# A nanobody against a helix end and strand of a RelE-family toxin

The end of a helix poses a mixed chemical problem: exposed backbone groups need hydrogen-bond partners, while the side chains beside them may be oily or charged. A binder has to cover such a surface without stranding polar atoms away from water. Here the site comprised a helix end and neighbouring loops and strands on a RelE-family toxin, part of a toxin-antitoxin system from Lactobacillaceae. The binder was a 117-residue nanobody.

Target sequence: MEVNFYQAGCKNFFKKHVQQTDLIKSRITAAIDQERLTGMSKVKLASRHRVNGCPVYEFRLNLGKIGSARLAFTVANEQATVYFISSKLQKSSFSHDVERIIEKIC

Starting nanobody: QLQLVESGGGLVQAGGSMRLSCAASGSISGSVMGWHRQAPGKQRELVAAILSGITYYDDSVKGRFTISRDNTKNTVYLQMNSLKVEDTAVYYCARTVFSSSGRQQYWGQGTQVTVSS

The two are predicted to dock like this:
Amino acid sequence: MEVNFYQAGCKNFFKKHVQQTDLIKSRITAAIDQERLTGMSKVKLASRHRVNGCPVYEFRLNLGKIGSARLAFTVANEQATVYFISSKLQKSSFSHDVERIIEKIC
Amino acid sequence: QLQLVESGGGLVQAGGSMRLSCAASGSISGSVMGWHRQAPGKQRELVAAILSGITYYDDSVKGRFTISRDNTKNTVYLQMNSLKVEDTAVYYCARTVFSSSGRQQYWGQGTQVTVSS
């Protein structure tokens, strides 16, 4: 599936991992496809708000040596858009940051 | 409207094998296709799923069941080996789609699988 990265929500994370950008994007793509297989049953909503009508999902991803990250994304028309990535794993902090990002899109 | 039709169910002895088929009336490319089952008095549960060459299996069927897809025939298969009485259920084919309406699932009518001891 094609995965797009919203620059305003993702740029700070990728700036910290310039040499691993392609690896991280590949792992994110594979993880989203794996969650689609089970119907997103193991993922949570990142916000009560939607982006262009789409629910915003979130999950944690283990990136091995890079550490863990949490991401917020939508899926529609066989495409996904990642709106926010952070190494902050606490849900309340993550959800607050996601809502600031998606508020600007509405 | 895409329609899903299951076939291949029936009665089989424990330890036996059976192959289910799910024919779609249109393209299934790019969709998550899956088999779910519902035993009497239980909730419908995901058994296996396939998307672009990656697969998922429930732990209760891993190693015994194999999901596969033929895109030229718009057909999904479930090969069931080493069948157990616990595998007795109605088996449903499902197409899962993600859109601006969120997650939507489209179901076949189901086919009965009965495993006798």

All structures and outcomes were computed, and none was measured by experiment. Each candidate was compared with its parent, the best design up to that point. Numbering is sequential along each chain and follows no antibody scheme, and all mutations were in the binder.

## The CDR3 contact and its surroundings

Candidate 1, Thr55→Tyr with Phe98→Arg, was predicted to be a far worse binder. In the parent, CDR3's Phe98 lay against target Arg36, Gly39, Met40 and Val75, and its backbone paired with that of target Asn77. Thr55 in CDR2 only grazed the helix. The mutant could not be placed reliably. Putting a charge where a ring had covered nonpolar surface was a plausible cause, though the mutations were not separated.

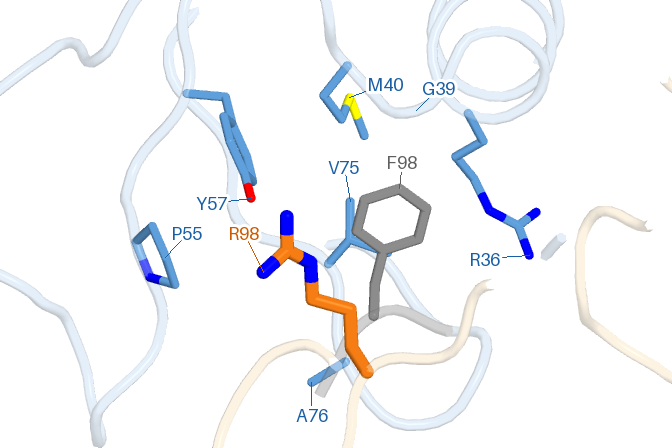
Phe98→Arg laid onto the parent's pose, with the old side chain gray, the new one orange and target residues, including Arg36, Met40 and Val75, blue. In every panel, a dashed line is a polar contact in that particular model; the description keeps to bonds found in a majority of the models.

Swapped into the parent, Gly30→Asn and Ser100→His (candidate 2) left predicted binding about the same. In CDR1, position 30 traded a backbone hydrogen bond to target Arg36 for contact with target Glu78. His100 gained a backbone hydrogen bond to target Arg50 and rested on target Cys54, both of which serine had only brushed, while binder Leu51 lost contact with target Asp33. Gains and losses may have cancelled, and the parent was kept.

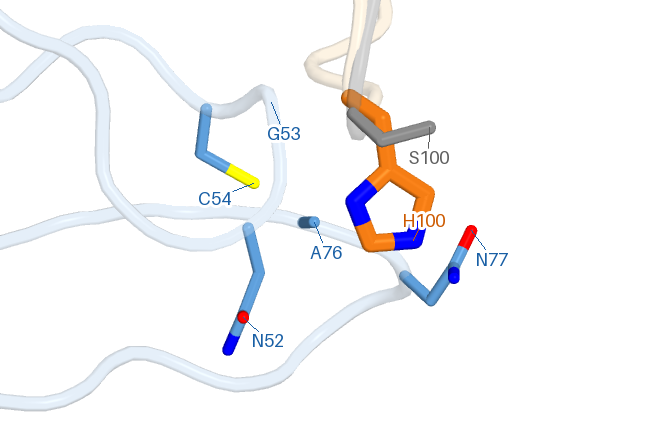
Ser100→His beside target Asn52, Cys54 and Ala76.

## Around target Arg36 and Leu37

Taken as a pair, Val32→Tyr and Leu51→Phe (candidate 3) appeared to disfavor binding strongly in the model. Val32 in CDR1 had sat against target Arg36 and Leu37, and Leu51 in CDR2 against target Asp33 and Arg36. No dependable complex emerged with the two rings, perhaps because there was too little room against the helix.

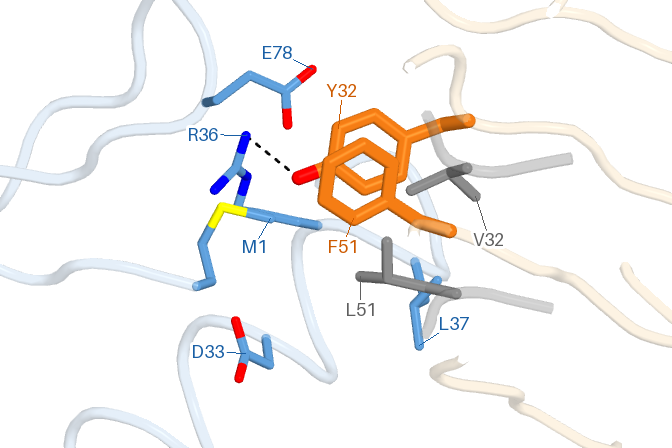
Val32→Tyr and Leu51→Phe with target Asp33, Arg36 and Leu37.

Candidate 4, Ile54→Leu with Phe98→Tyr, was flagged as probably indistinguishable from the parent in predicted binding. Leu54 in CDR2 kept isoleucine's contacts with target Asp33 and Leu37. Tyr98 added a hydrogen bond to the backbone of target Arg36 and retained the other contacts of phenylalanine, except with target Gly39. Both substitutions were conservative, and neither was carried forward from this candidate.

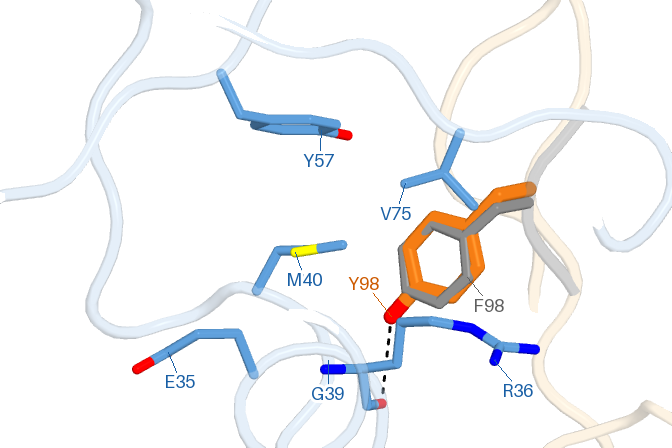
Phe98→Tyr among target Arg36, Gly39, Met40 and Val75.

For binding to the target, Leu51→Tyr with Ile54→Trp (candidate 5) was predicted to be detrimental. The two aliphatic side chains had together covered target Asp33, Arg36 and Leu37, and their replacement left the binding mode uncertain. Added bulk along the helix was again a possible explanation.

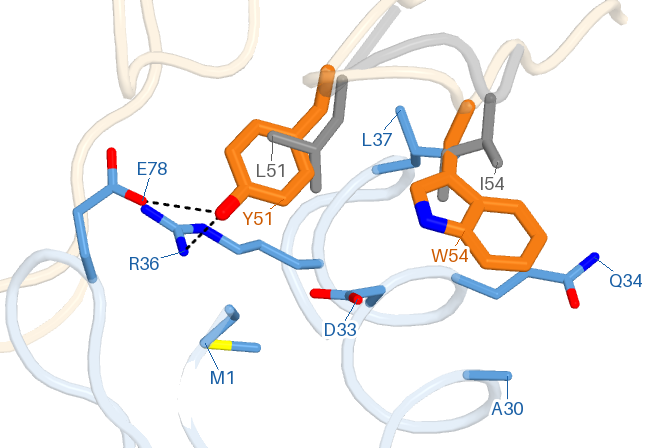
Leu51→Tyr and Ile54→Trp near target Asp33, Gln34, Arg36 and Leu37.

Candidate 6, Val32→Glu, was expected to be a far worse binder. Valine's fit against target Arg36 and Leu37 gave way to a complex that could not be modelled with confidence. A nearby arginine might seem to invite a salt bridge, but a carboxylate is costly to strip of water, and this position probably needed a compact nonpolar group.

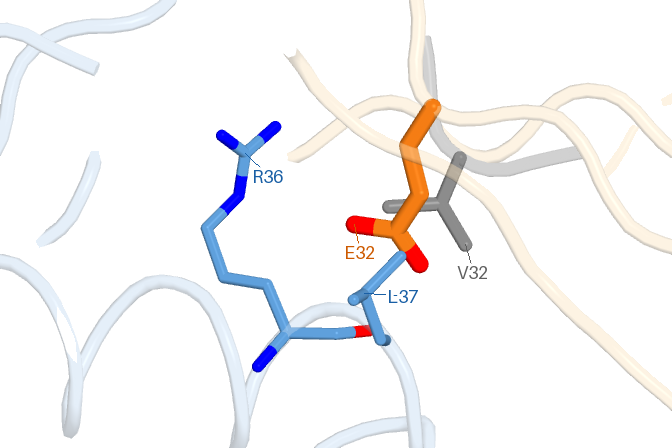
Val32→Glu next to target Arg36 and Leu37.

Introduced into the parent, Ile54→Leu (candidate 7) did not appreciably alter computed binding. Leucine still met target Asp33, although this time it lost the contact with target Leu37. The position evidently tolerated either isomer, which suggested that Phe98→Tyr had also been roughly neutral in candidate 4.

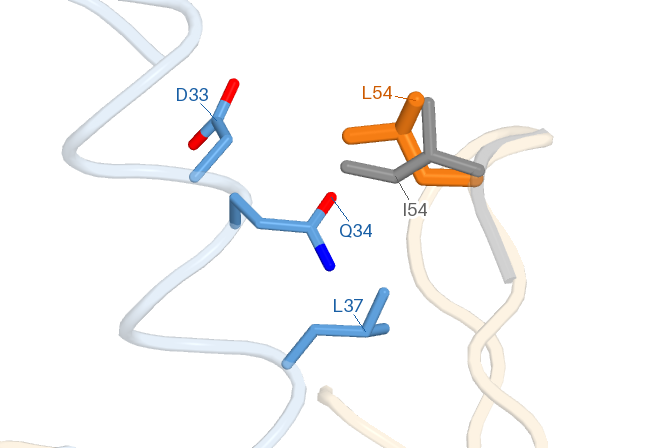
Ile54→Leu with target Asp33, Gln34 and Leu37.

Taken together, Val32→Thr and Ser99→Tyr (candidate 8) appeared to disfavor modelled binding. Thr32 stayed against target Leu37 but hydrogen-bonded to the backbone of target Arg36 instead of nestling against that residue. Tyr99, like serine, only skimmed target Val75 and Ala76, and binder Ser101 gained a backbone hydrogen bond to target Arg50. These contacts did not readily explain the decline, though polarity at position 32 may have contributed. The starting design remained the parent.

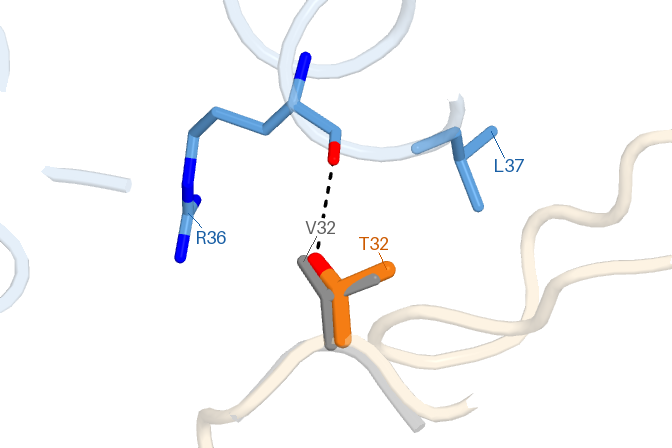
Val32→Thr beside target Arg36 and Leu37.

## CDR3 near target Gly39, and the base of CDR2

For predicted binding, Ser100→Thr with Arg103→Ser (candidate 9) was beneficial, and this design became the parent. Position 100 went from glancing contacts to a backbone hydrogen bond with target Arg50. Ser103 stayed against target Gly39 but lacked arginine's hydrogen bond to that residue's backbone. A branched threonine may have steadied the loop, or dropping a long, flexible arginine may have lowered the cost of ordering it.

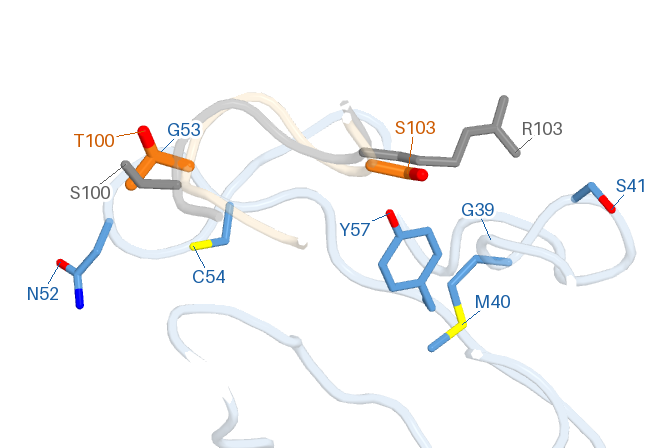
Ser100→Thr and Arg103→Ser with target Gly39, Asn52, Cys54 and Tyr57.

Candidate 10, Ile50→Pro, was computed to be a far worse binder. Isoleucine had made only marginal contact with target Leu37, yet the mutant had no trustworthy placement. Proline lacks an amide hydrogen and restricts the backbone, so it probably distorted the stretch that positioned CDR2.

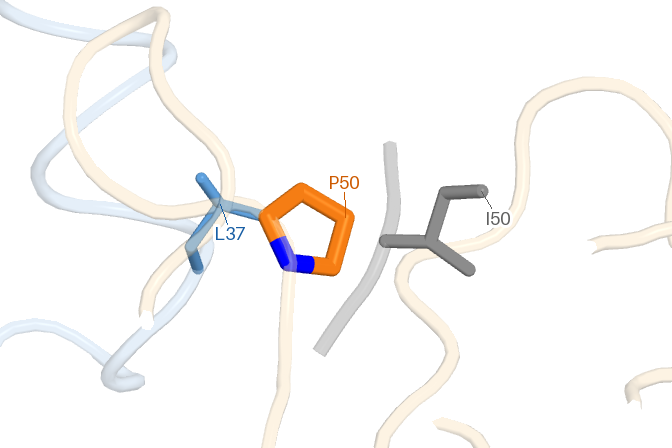
Ile50→Pro laid onto the parent's pose near target Leu37.

Swapped into the parent, Ser99→Asn and Ser103→Pro (candidate 11) boosted predicted binding, and both were kept. Asn99 remained at the fringe of target Val75 and Ala76, now also brushing Asn77. Pro103 touched target Gly39 more lightly than serine had, and binder Thr100 lost its hydrogen bond to target Arg50. The contacts did not account for the gain; a stiffer CDR3 was one possibility.

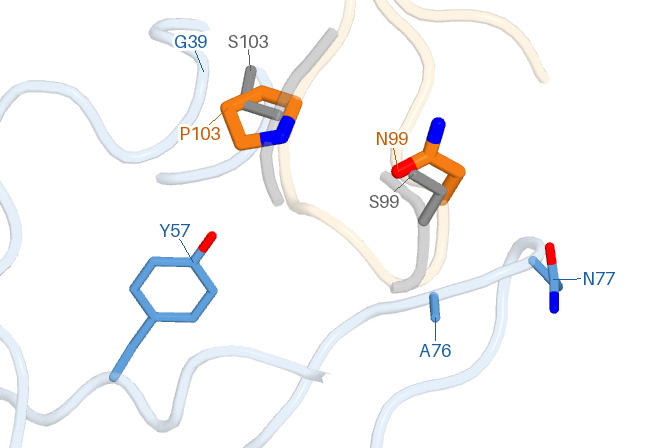
Ser99→Asn and Ser103→Pro with target Gly39, Tyr57, Ala76 and Asn77.

On its own, Thr96→Leu (candidate 12) appeared to favor binding in the model and was carried forward. Threonine had made no consistent contact, whereas leucine just reached target Arg36, Leu37 and Gly39. Although the contact was light, the longer nonpolar side chain may have helped shield the helix end from water.

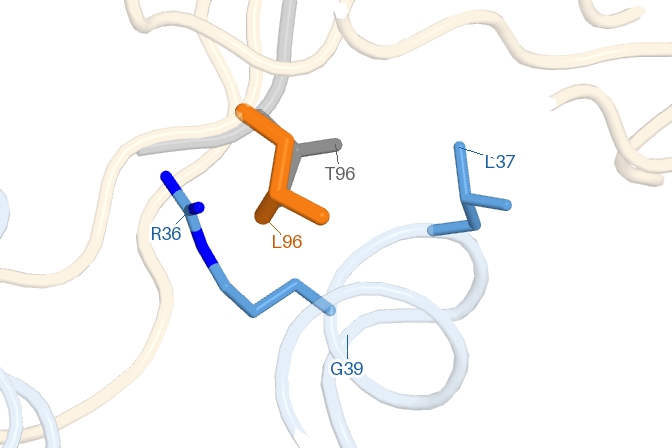
Thr96→Leu near target Arg36, Leu37 and Gly39.

## The backbone at the helix end

Candidate 13, Phe98→Tyr with Gln105→Arg, was flagged as tighter in predicted binding and became the parent. Tyr98 preserved phenylalanine's contacts and added hydrogen bonds to the backbone of target Arg36 and Gly39. Arg105 bonded to the backbone of target Thr38, where glutamine had found no lasting partner. Binder Leu51 and Thr100 lost their packing against target Asp33 and Cys54, respectively. Donors suit the free carbonyls at a helix end, which may explain the gain. Tyrosine had seemed neutral in an earlier background and arginine was never tried alone, so the credit could not be assigned.

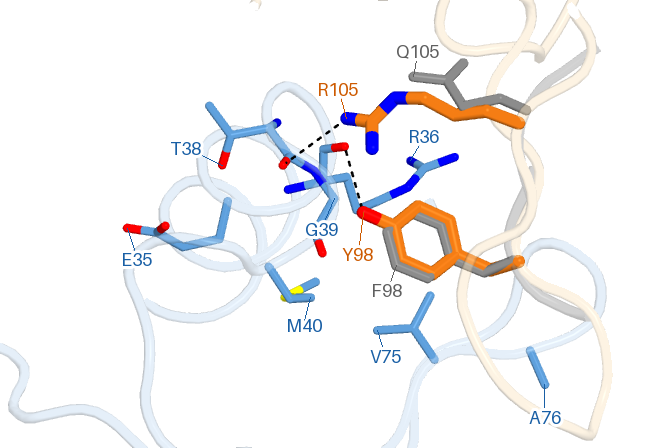
Phe98→Tyr and Gln105→Arg with target Arg36, Thr38, Gly39 and Met40.

For binding to the target, Ile54→Ala with Leu96→Lys (candidate 14) was predicted to be severely detrimental. Ile54 had covered target Asp33 and Leu37, and Leu96 had lightly bordered target Arg36 through Gly39. The mutant gave no convincing complex. Lost nonpolar surface, a charge in a sheltered spot, or both could have been responsible.

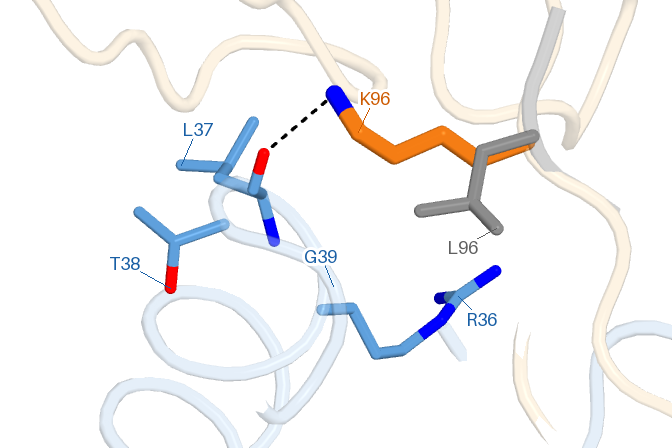
Leu96→Lys beside target Arg36, Leu37, Thr38 and Gly39.

## Side chains along the helix

Candidate 15, Val32→Phe with Leu96→Glu, was expected to be a much worse binder. Both original residues had faced target Arg36 and Leu37, and no reliable arrangement was found for their replacements. Crowding at position 32 and charge at position 96 were each consistent with earlier results.

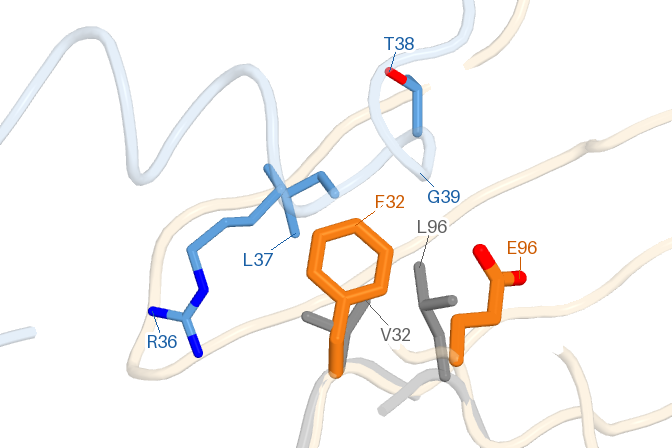
Val32→Phe and Leu96→Glu laid onto the parent's pose beside target Arg36 through Gly39.

Placed in the parent, Ile54→Tyr and Tyr98→Lys (candidate 16) greatly impaired modelled binding. The mutant's position on the target was unresolved. Lysine probably could not replace a ring lying on target Met40 and Val75 while bonding to the helix end, and tyrosine at position 54 may have crowded target Asp33 and Leu37.

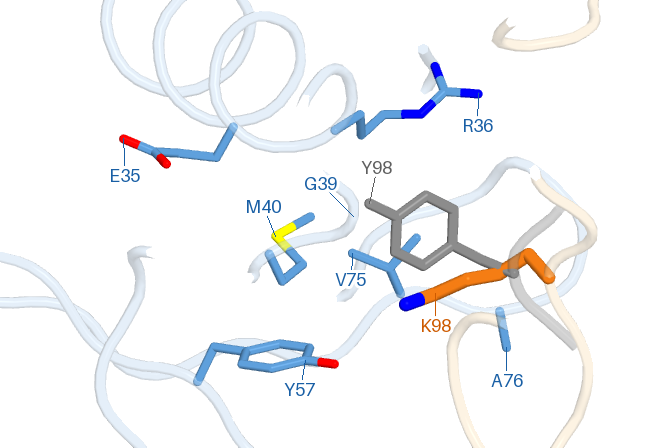
Tyr98→Lys among target Arg36, Gly39, Met40 and Val75.

Taken together, Ile50→Trp and Thr55→Trp (candidate 17) appeared neutral for predicted binding and were not kept. Position 50 still only grazed target Leu37, and position 55 retained its backbone hydrogen bond to target Gln34. The backbone seemed to matter more than side-chain size at both, which fitted the proline result and pointed toward Phe98→Arg as the likelier problem in candidate 1.

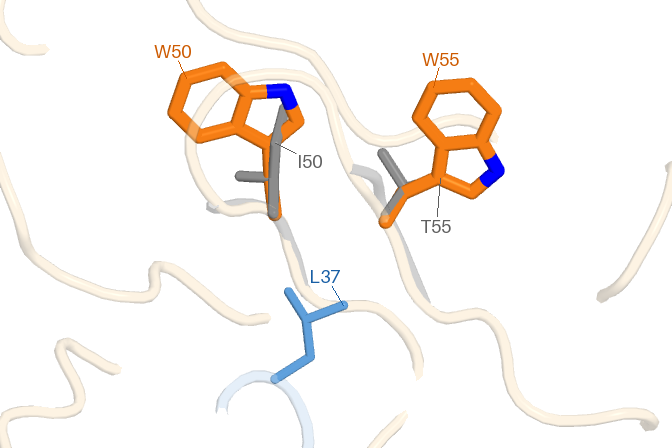
Ile50→Trp and Thr55→Trp with target Leu37.

## The whole interface

The best design was candidate 13, predicted to bind far better than the start, with a confidently modelled interface. It carried Thr96→Leu, Phe98→Tyr, Ser99→Asn, Ser100→Thr, Arg103→Pro and Gln105→Arg, all in CDR3.

Final nanobody: QLQLVESGGGLVQAGGSMRLSCAASGSISGSVMGWHRQAPGKQRELVAAILSGITYYDDSVKGRFTISRDNTKNTVYLQMNSLKVEDTAVYYCARLVYNTSGPQRYWGQGTQVTVSS

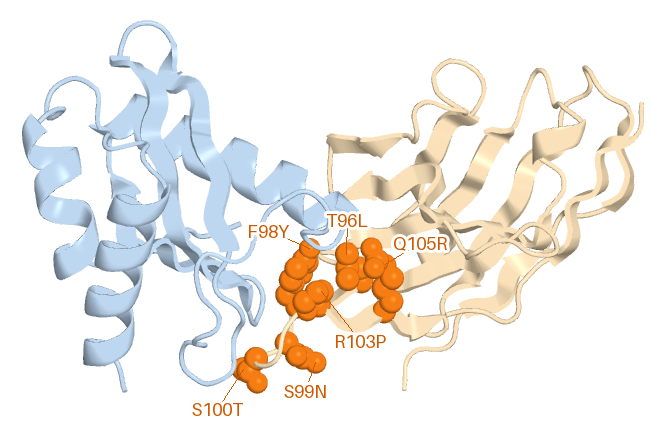
The final complex, with the target pale blue, the binder pale orange and the side chains that differ from the start as orange spheres.

The predictions favored an aliphatic surface around target Leu37: valine at binder position 32, leucine at 51 and 96, and isoleucine or leucine at 54. Binder Leu46, Ala49 and Tyr56 completed the cover over target Leu37 and Thr38 but were never varied. Position 98 was best served by an aromatic ring against target Met40 and Val75, with its backbone paired to target Asn77. Tyr98 and Arg105 together supplied donors to the helix end, while binder positions 55, 100 and 101 made hydrogen bonds through their backbones.

The predictions disfavored glutamate at binder position 32 and proline at 50. Paired mutations also argued, less directly, against rings at 32, 51 or 54, threonine at 32, alanine at 54, and charge at 96 or 98. Overall, they favored snug nonpolar contact on the helix, with polar groups placed where the target's backbone could satisfy them.